# Shaping a minibinder against an FGGY family carbohydrate kinase

The target is an FGGY family carbohydrate kinase from Bacilli, possibly a single domain of it.

Target sequence: MLSTYAIGVDIGTTSTKAVLFTKDGESICETSVDYPMYHPEPQASEQDPDEIFQAVITSIQSLLKQSEARKEAIQLISFSAAMHSLIPVDALGRPLTPSIIWADQRSEAYAAKLKETNGQSIYEKTGTPIYPMSPLAKLMWLKDDKPELFKKAHRFIGIKEYVLYHLMDETVIPKRIKTLPSCV

Starting binder: MNFFKLIAIILALLLRGAKAPGMDGSGNKNIIVFILLRPISEKQRAEIIKQGFRGFEAESDSGSVEIFAVPYSDKKEKKKKSKLFMKILDSN

In silico complex, binder last:
Amino acid sequence: MLSTYAIGVDIGTTSTKAVLFTKDGESICETSVDYPMYHPEPQASEQDPDEIFQAVITSIQSLLKQSEARKEAIQLISFSAAMHSLIPVDALGRPLTPSIIWADQRSEAYAAKLKETNGQSIYEKTGTPIYPMSPLAKLMWLKDDKPELFKKAHRFIGIKEYVLYHLMDETVIPKRIKTLPSCV
Amino acid sequence: MNFFKLIAIILALLLRGAKAPGMDGSGNKNIIVFILLRPISEKQRAEIIKQGFRGFEAESDSGSVEIFAVPYSDKKEKKKKSKLFMKILDSN
């Protein structure tokens, strides 16, 4: 059985978009699922990573329904996410907080401090100034503001990693993962 | 080996050789991840790798899943690399 379609999924700040492509790369159908941003306190901007994961699933399901494409005709699913987010997770990949997104300003003082003291050193080594929304600033804020949560975290990941982890957990339980040889 | 290790490996491999800031290592580089739902030929796999995509294989009781990833800088490059990947899968 030959597959002739691909699904592309783009995880954005306010919505996830799923697009069905022909083998020639032409878009023939698209769906979009919106999700809210929460502001539980001043300067906070958070999202529920499980709402985003569900939006990914729903967008794909709606895409297949609207297009009437058979699942057997889908050869691949591609994922991209340009949005910046930080999710502390435990050893099982469960979120310890909502996703802290790029618009969150609770770490603003730490970003300013990094520019004042460490940003010059980083700039000198790389030629790139440190950004106010830096993940490092958010990590410093979390460590100071929520030290017990920071200690519990096994890892800090983004939304793309979160979605991919839970897709693999739902569909495939790998026994072994290996890197394929690369060509330069 | 769990999925987080796979993602870290993918990101490290895709960022190799760049003089990018080490403080950017949060996993925020623009990367397309392709999850194959059907097996591909060895010839197709070799060509994908030759074109600069990084490949990974996850093995399970029900078979294996191949995953490929590549960085991109903008929407135009994202579209170009996605079309190239799909053209290889179309097998001339």

All structures and binding effects here are model predictions, so experiments might show something different.

## The binder's loops and strands

Q: How does N28->H + S60->D change predicted affinity for the target?

A: It probably lowers it sharply. Binder loop residue N28 hydrogen-bonds to target H84 and rests against it, whereas the larger histidine only grazes it. In strand 2, S60 lies against target P174, a contact that fades with aspartate. The pose shifts, and either replacement could be responsible.

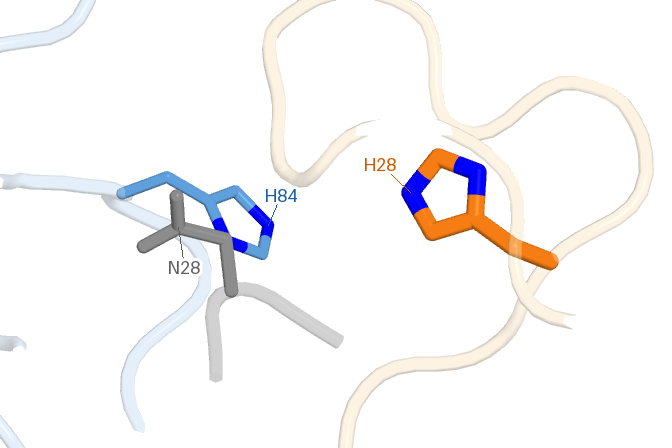
N28->H beside target H84, with the old side chain gray, the new one orange and target residues blue. Only one of the repeated predictions is pictured each time, with dashes for its possible hydrogen bonds; the description keeps to bonds found in a majority of the models.

Q: Is predicted binding better after I9->R + L36->S, or not?

A: No, it's worse. Position 9, in binder helix 1, has no lasting target contact with either residue. In strand 1, L36 packs against target L76, which the small, polar serine hardly reaches. That may be the cost, although the binder also shifts and loses N28's hydrogen bond to target H84.

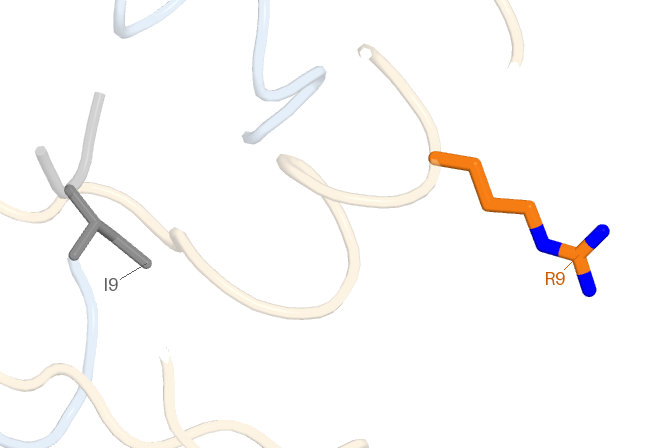
I9->R, with no target residue near enough to draw.

Q: If L37->V + I49->F were made, would you expect a stronger or weaker binder?

A: Much weaker, by prediction. Just past binder strand 1, L37 nestles against target I74, Q75 and I77. Valine keeps the backbone hydrogen bond and packing with target Q75 but loses both isoleucines, suggesting that reach matters here. In helix 2, F49 adds target L180 to its contacts, yet the pair still fares badly.

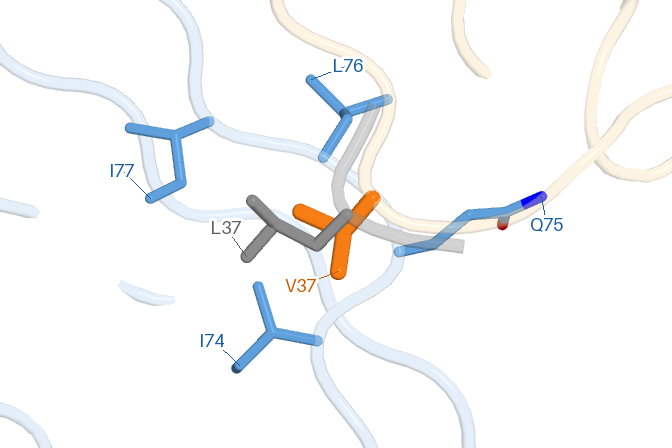
L37->V among target I74, Q75, L76 and I77.

Q: Quick check on the prediction for E59->K + D90->N: gain, loss, or wash?

A: A gain, and this design becomes the incumbent, the best so far. In binder helix 3, D90 forms a salt bridge with target K23 but also sits near the negative target D24. Neutral asparagine hydrogen-bonds to the backbone of target K23 and plausibly relieves that repulsion. In strand 2, position 59 gives up its backbone bonds to target K175 and R176 as the pose shifts. The step cannot separate the two effects, and both replacements carry forward.

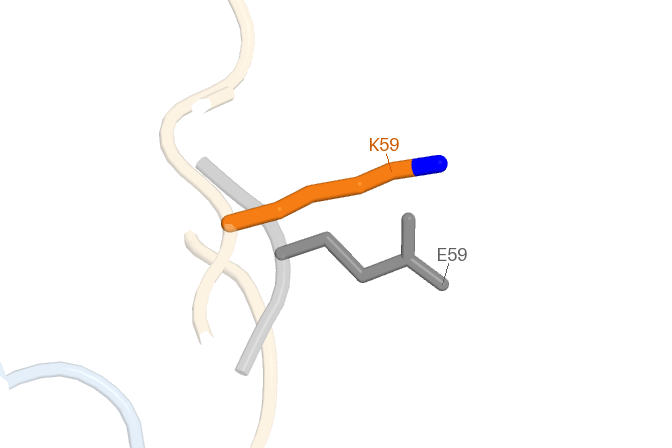
E59->K, with no target residue within drawing range.

## Helix 3 and strand 1

Q: Is S26->T + L89->N predicted to retain, exceed, or fall short of the incumbent's binding?

A: It retains it, and the incumbent stays. Binder loop position 26 only brushes the target, whether serine or threonine. In helix 3, L89 lies against target Q75 and L76, and asparagine keeps just the latter contact. Leucine seems dispensable here.

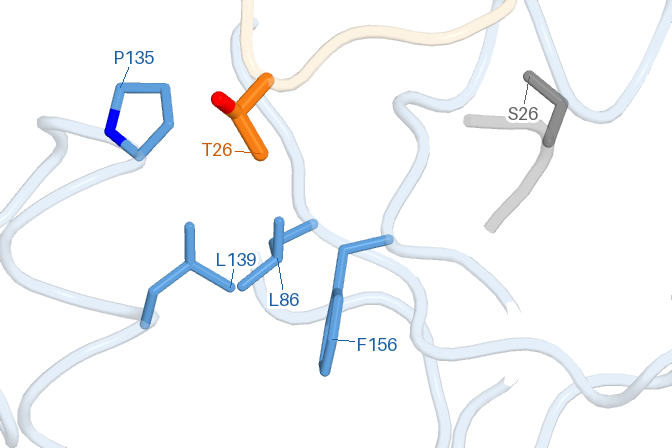
S26->T near target L86, P135, L139 and F156.

Q: What does Y72->L + N90->T do to predicted affinity?

A: It probably lowers it a great deal. Y72, in binder strand 3, leans on target S80, while the shorter leucine finds no steady partner. T90 still touches target K23 but lacks asparagine's hydrogen bond to its backbone. Both losses could matter.

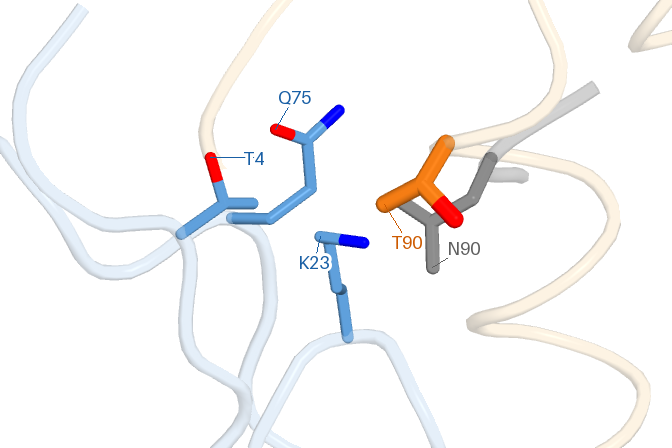
N90->T beside target T4, K23 and Q75.

Q: Does predicted binding improve after L6->M + V33->T, or not?

A: No, it's about unchanged, though the pose is different. Neither residue at binder position 6 holds a target contact here. In strand 1, threonine preserves V33's backbone pairing with target F79 and trades packing against target L164 for a hydrogen bond to target K160. Both residues are beta-branched and suit a strand, which may explain the tolerance.

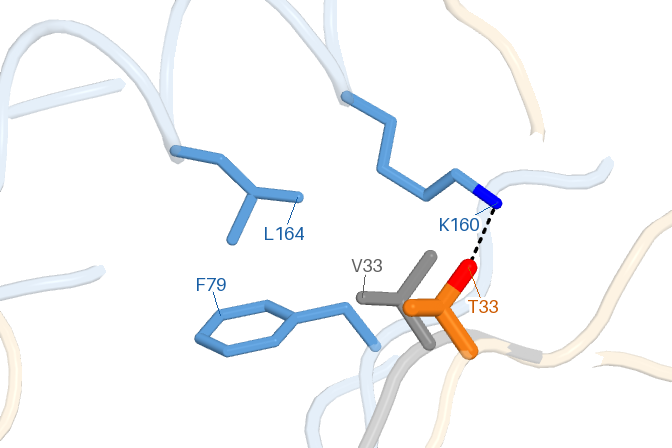
V33->T with target F79, K160 and L164.

Q: With L37->D + S62->L, would you predict a stronger or weaker binder?

A: Far weaker, and no reliable pose emerges, so the new contacts are unknown. Binder loop residue S62 only skims target E170, whereas L37 packs against target I74 and I77. Putting a charge against those hydrocarbon side chains is the likelier problem. Step 3, where valine also loses their company, points the same way, though neither step isolates position 37.

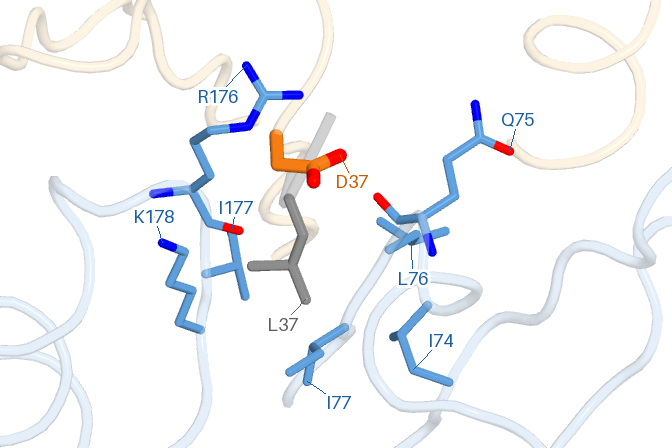
L37->D with target I74, Q75, L76 and I77 nearby.

Q: Is I31->Q + L89->N a predicted gain, loss, or wash?

A: A wash. In binder strand 1, I31 makes only glancing contacts, and Q31 adds a hydrogen bond to target K160 through its backbone. N89 again keeps target L76 and lets go of target Q75. This repeat strengthens the case that position 89 accepts a polar residue.

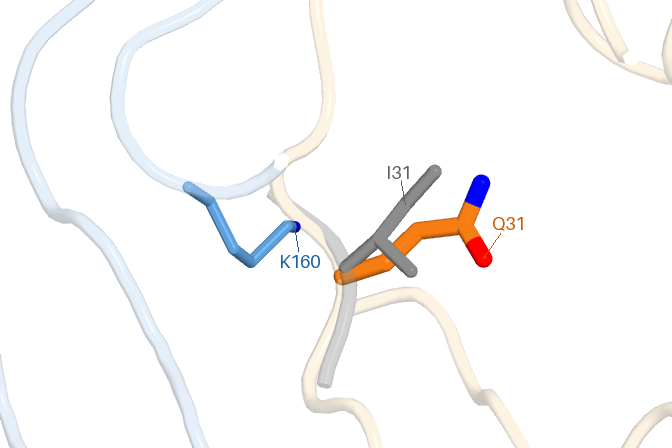
I31->Q next to target K160.

## Helix 1 and the patch around target L76

Q: Does the predicted binding of I7->A + L36->R match, exceed, or fall short of the incumbent's?

A: It falls far short, and the binder cannot be placed with confidence. I7, in binder helix 1, packs against target E161, and alanine removes most of that side chain. L36 only grazes target Q75 and L76 in the incumbent, so its contacts explain little. Still, both steps that make position 36 polar fare poorly, hinting that leucine may support the binder's own fold.

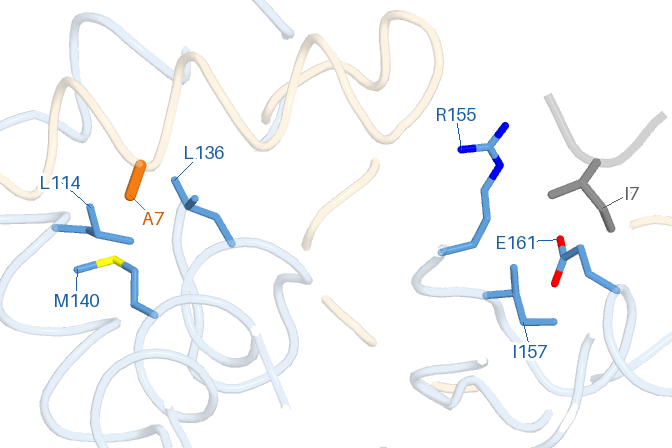
I7->A near target R155, I157 and E161.

Q: How does F4->R + M86->W change predicted affinity?

A: It probably raises it, and both replacements enter the new incumbent. In binder helix 3, M86 touches target A6, K23 and L76. The broad tryptophan keeps these, adds target T4, Y5, T22 and Q75, and hydrogen-bonds to the backbone of target T22. In helix 1, F4 rests on target A91 and H154, whereas R4 sits near the like-charged target R155. The tryptophan looks more helpful, but the pose also shifts and neither replacement is tested alone.

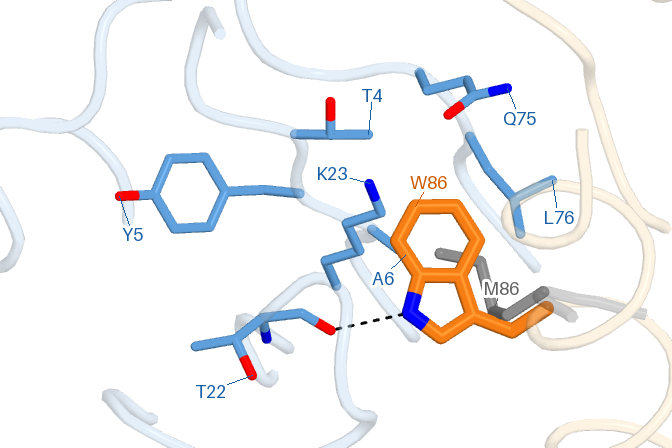
M86->W among target T4, Y5, A6, T22, K23, Q75 and L76.

Q: Is binding expected to be better after F34->Y + F85->Y, or not?

A: No, it's much worse. Binder F34 in strand 1 and F85 in helix 3 both pack against target L76. Y34 loses that contact while keeping target S78, and Y85 holds on to it. Each replacement adds only a hydroxyl, which may be costly to bury in a snug, nonpolar spot. The contacts alone don't account for so large a drop.

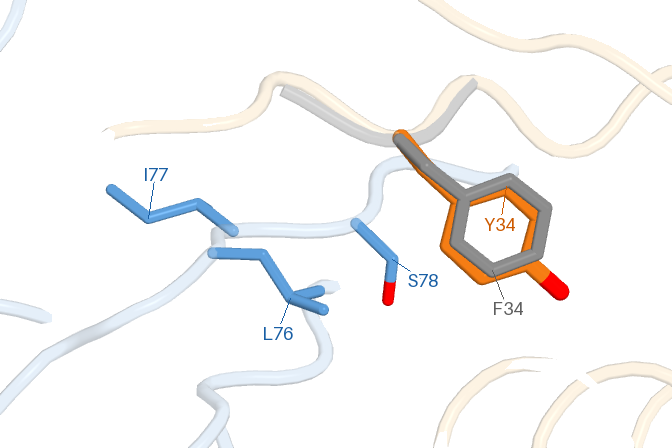
F34->Y beside target L76, I77 and S78.

Q: Would you expect G25->P + W86->L to make a stronger or weaker binder?

A: Neither; the prediction is comparable to the incumbent's. Binder loop position 25 has no stable target contact before or after. L86 keeps only target A6 from the tryptophan's wide footprint, while binder N90 gains a hydrogen bond to target Q75. So those extra contacts appear optional, a reason not to credit step 11 to tryptophan alone.

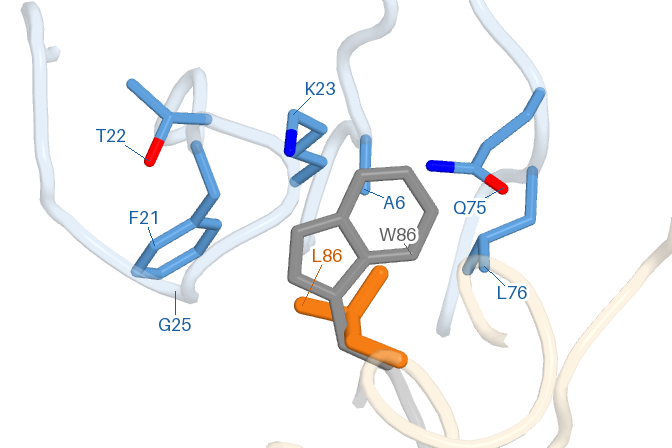
W86->L with target A6, T22, K23, Q75 and L76.

## The loops and the helices beside them

Q: Quick check on G25->P + D61->K: predicted gain, loss, or wash?

A: A wash. Binder P25 again makes no lasting contact, and the loop seems to tolerate its rigidity. D61, in another loop, has no steady partner in the incumbent. K61 hydrogen-bonds to target E170 through its backbone, but the charge reversal brings no salt bridge.

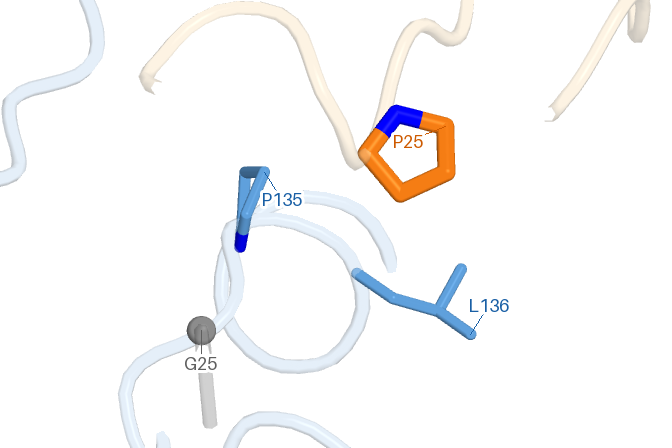
G25->P near target P135 and L136.

Q: Is M23->Y + S26->E expected to retain, exceed, or fall short of the incumbent's binding?

A: It retains it. Binder loop residues M23 and S26 have little or no contact with the target. Y23 now packs against target P135, while E26 touches target H84 and forms a salt bridge with target K138. Meanwhile the pose shifts and binder I7 leaves target E161. The new contacts may merely offset what is lost, or the cost of ordering a loop.

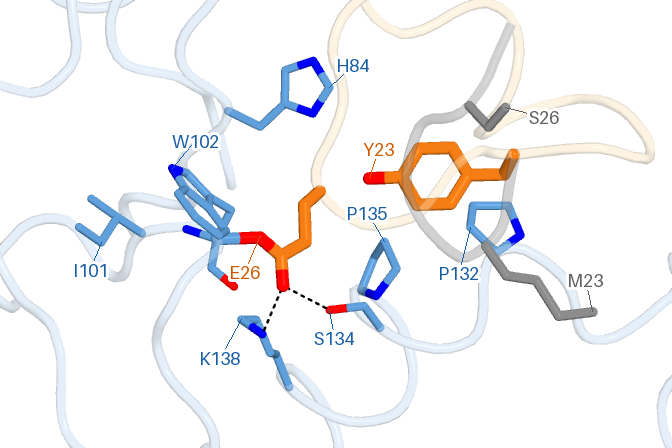
M23->Y + S26->E near target H84, P132, P135 and K138.

Q: How does L15->V + A58->I affect predicted affinity?

A: It probably leaves it unchanged. In binder helix 1, L15 rests on target P132, a contact the shorter valine loses. In strand 2, A58 just brushes target M168, and isoleucine gains no steady contact despite its size. Both positions look peripheral. Binder I7 again leaves target E161 without evident cost, so that contact alone is unlikely to explain step 10.

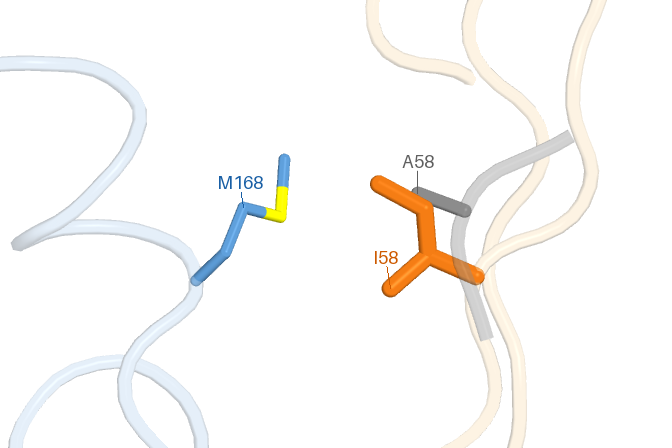
A58->I beside target M168.

Q: Is predicted binding better after F85->D + W86->Y, or not?

A: No, it's far worse, with no dependable pose to inspect. Both positions lie in binder helix 3. Position 86 accommodates methionine, tryptophan and leucine in other designs, so suspicion falls on 85. There, aspartate replaces a ring that packs against target L76 with a charge that is hard to bury. This fits the poor result with Y85 in step 12, though both steps carry a second replacement.

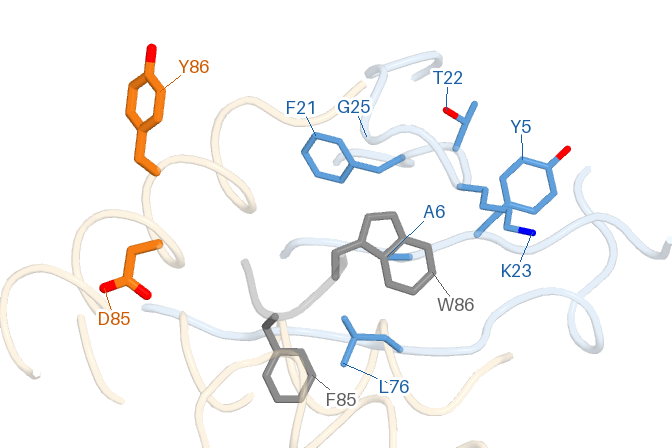
F85->D + W86->Y near target A6, T22, K23 and L76.

## The whole interface

The best design overall comes from step 11 and carries F4->R + E59->K + M86->W + D90->N. It is predicted to bind far better than the starting binder, and its interface is modelled with confidence.

Final binder: MNFRKLIAIILALLLRGAKAPGMDGSGNKNIIVFILLRPISEKQRAEIIKQGFRGFEAKSDSGSVEIFAVPYSDKKEKKKKSKLFWKILNSN

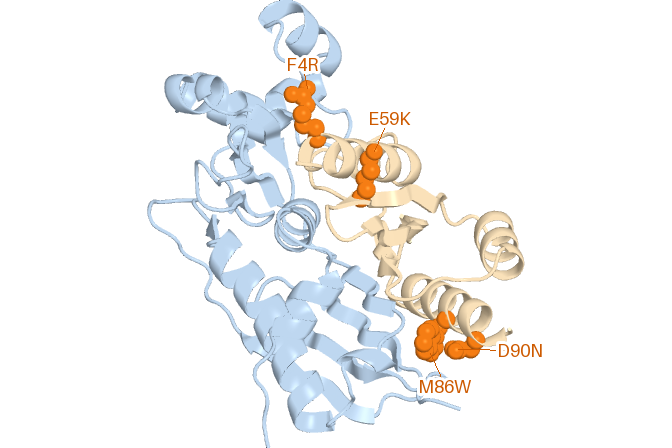
The final complex, with the target pale blue, the binder pale orange and side chains that differ from the start as orange spheres.

The predictions favor a binder that pairs a strand with the target, joining the backbones of binder V33, I35 and L37 to target F79, I77 and Q75. Around that strand they favor nonpolar side chains: leucine at binder 37 to reach target I74 and I77, leucine at 36, and phenylalanines at 34 and 85 against target L76. Binder helix 1 adds hydrophobic packing through F3 and I7 near target I157.

At the margins, the favored designs keep binder N28 against target H84, Y72 against target S80, and K78 in a salt bridge with target D10. Near target K23 and D24, they use a neutral hydrogen-bonding side chain, asparagine, at binder 90. Position 86 takes tryptophan or a smaller hydrophobic residue, while 25, 26 and 89 look permissive.

Because every step pairs two replacements, these position-by-position preferences remain inferences. The predictions argue most consistently against shortening binder L37 and against placing charges or hydroxyls in the nonpolar cluster around target I74, L76 and I77.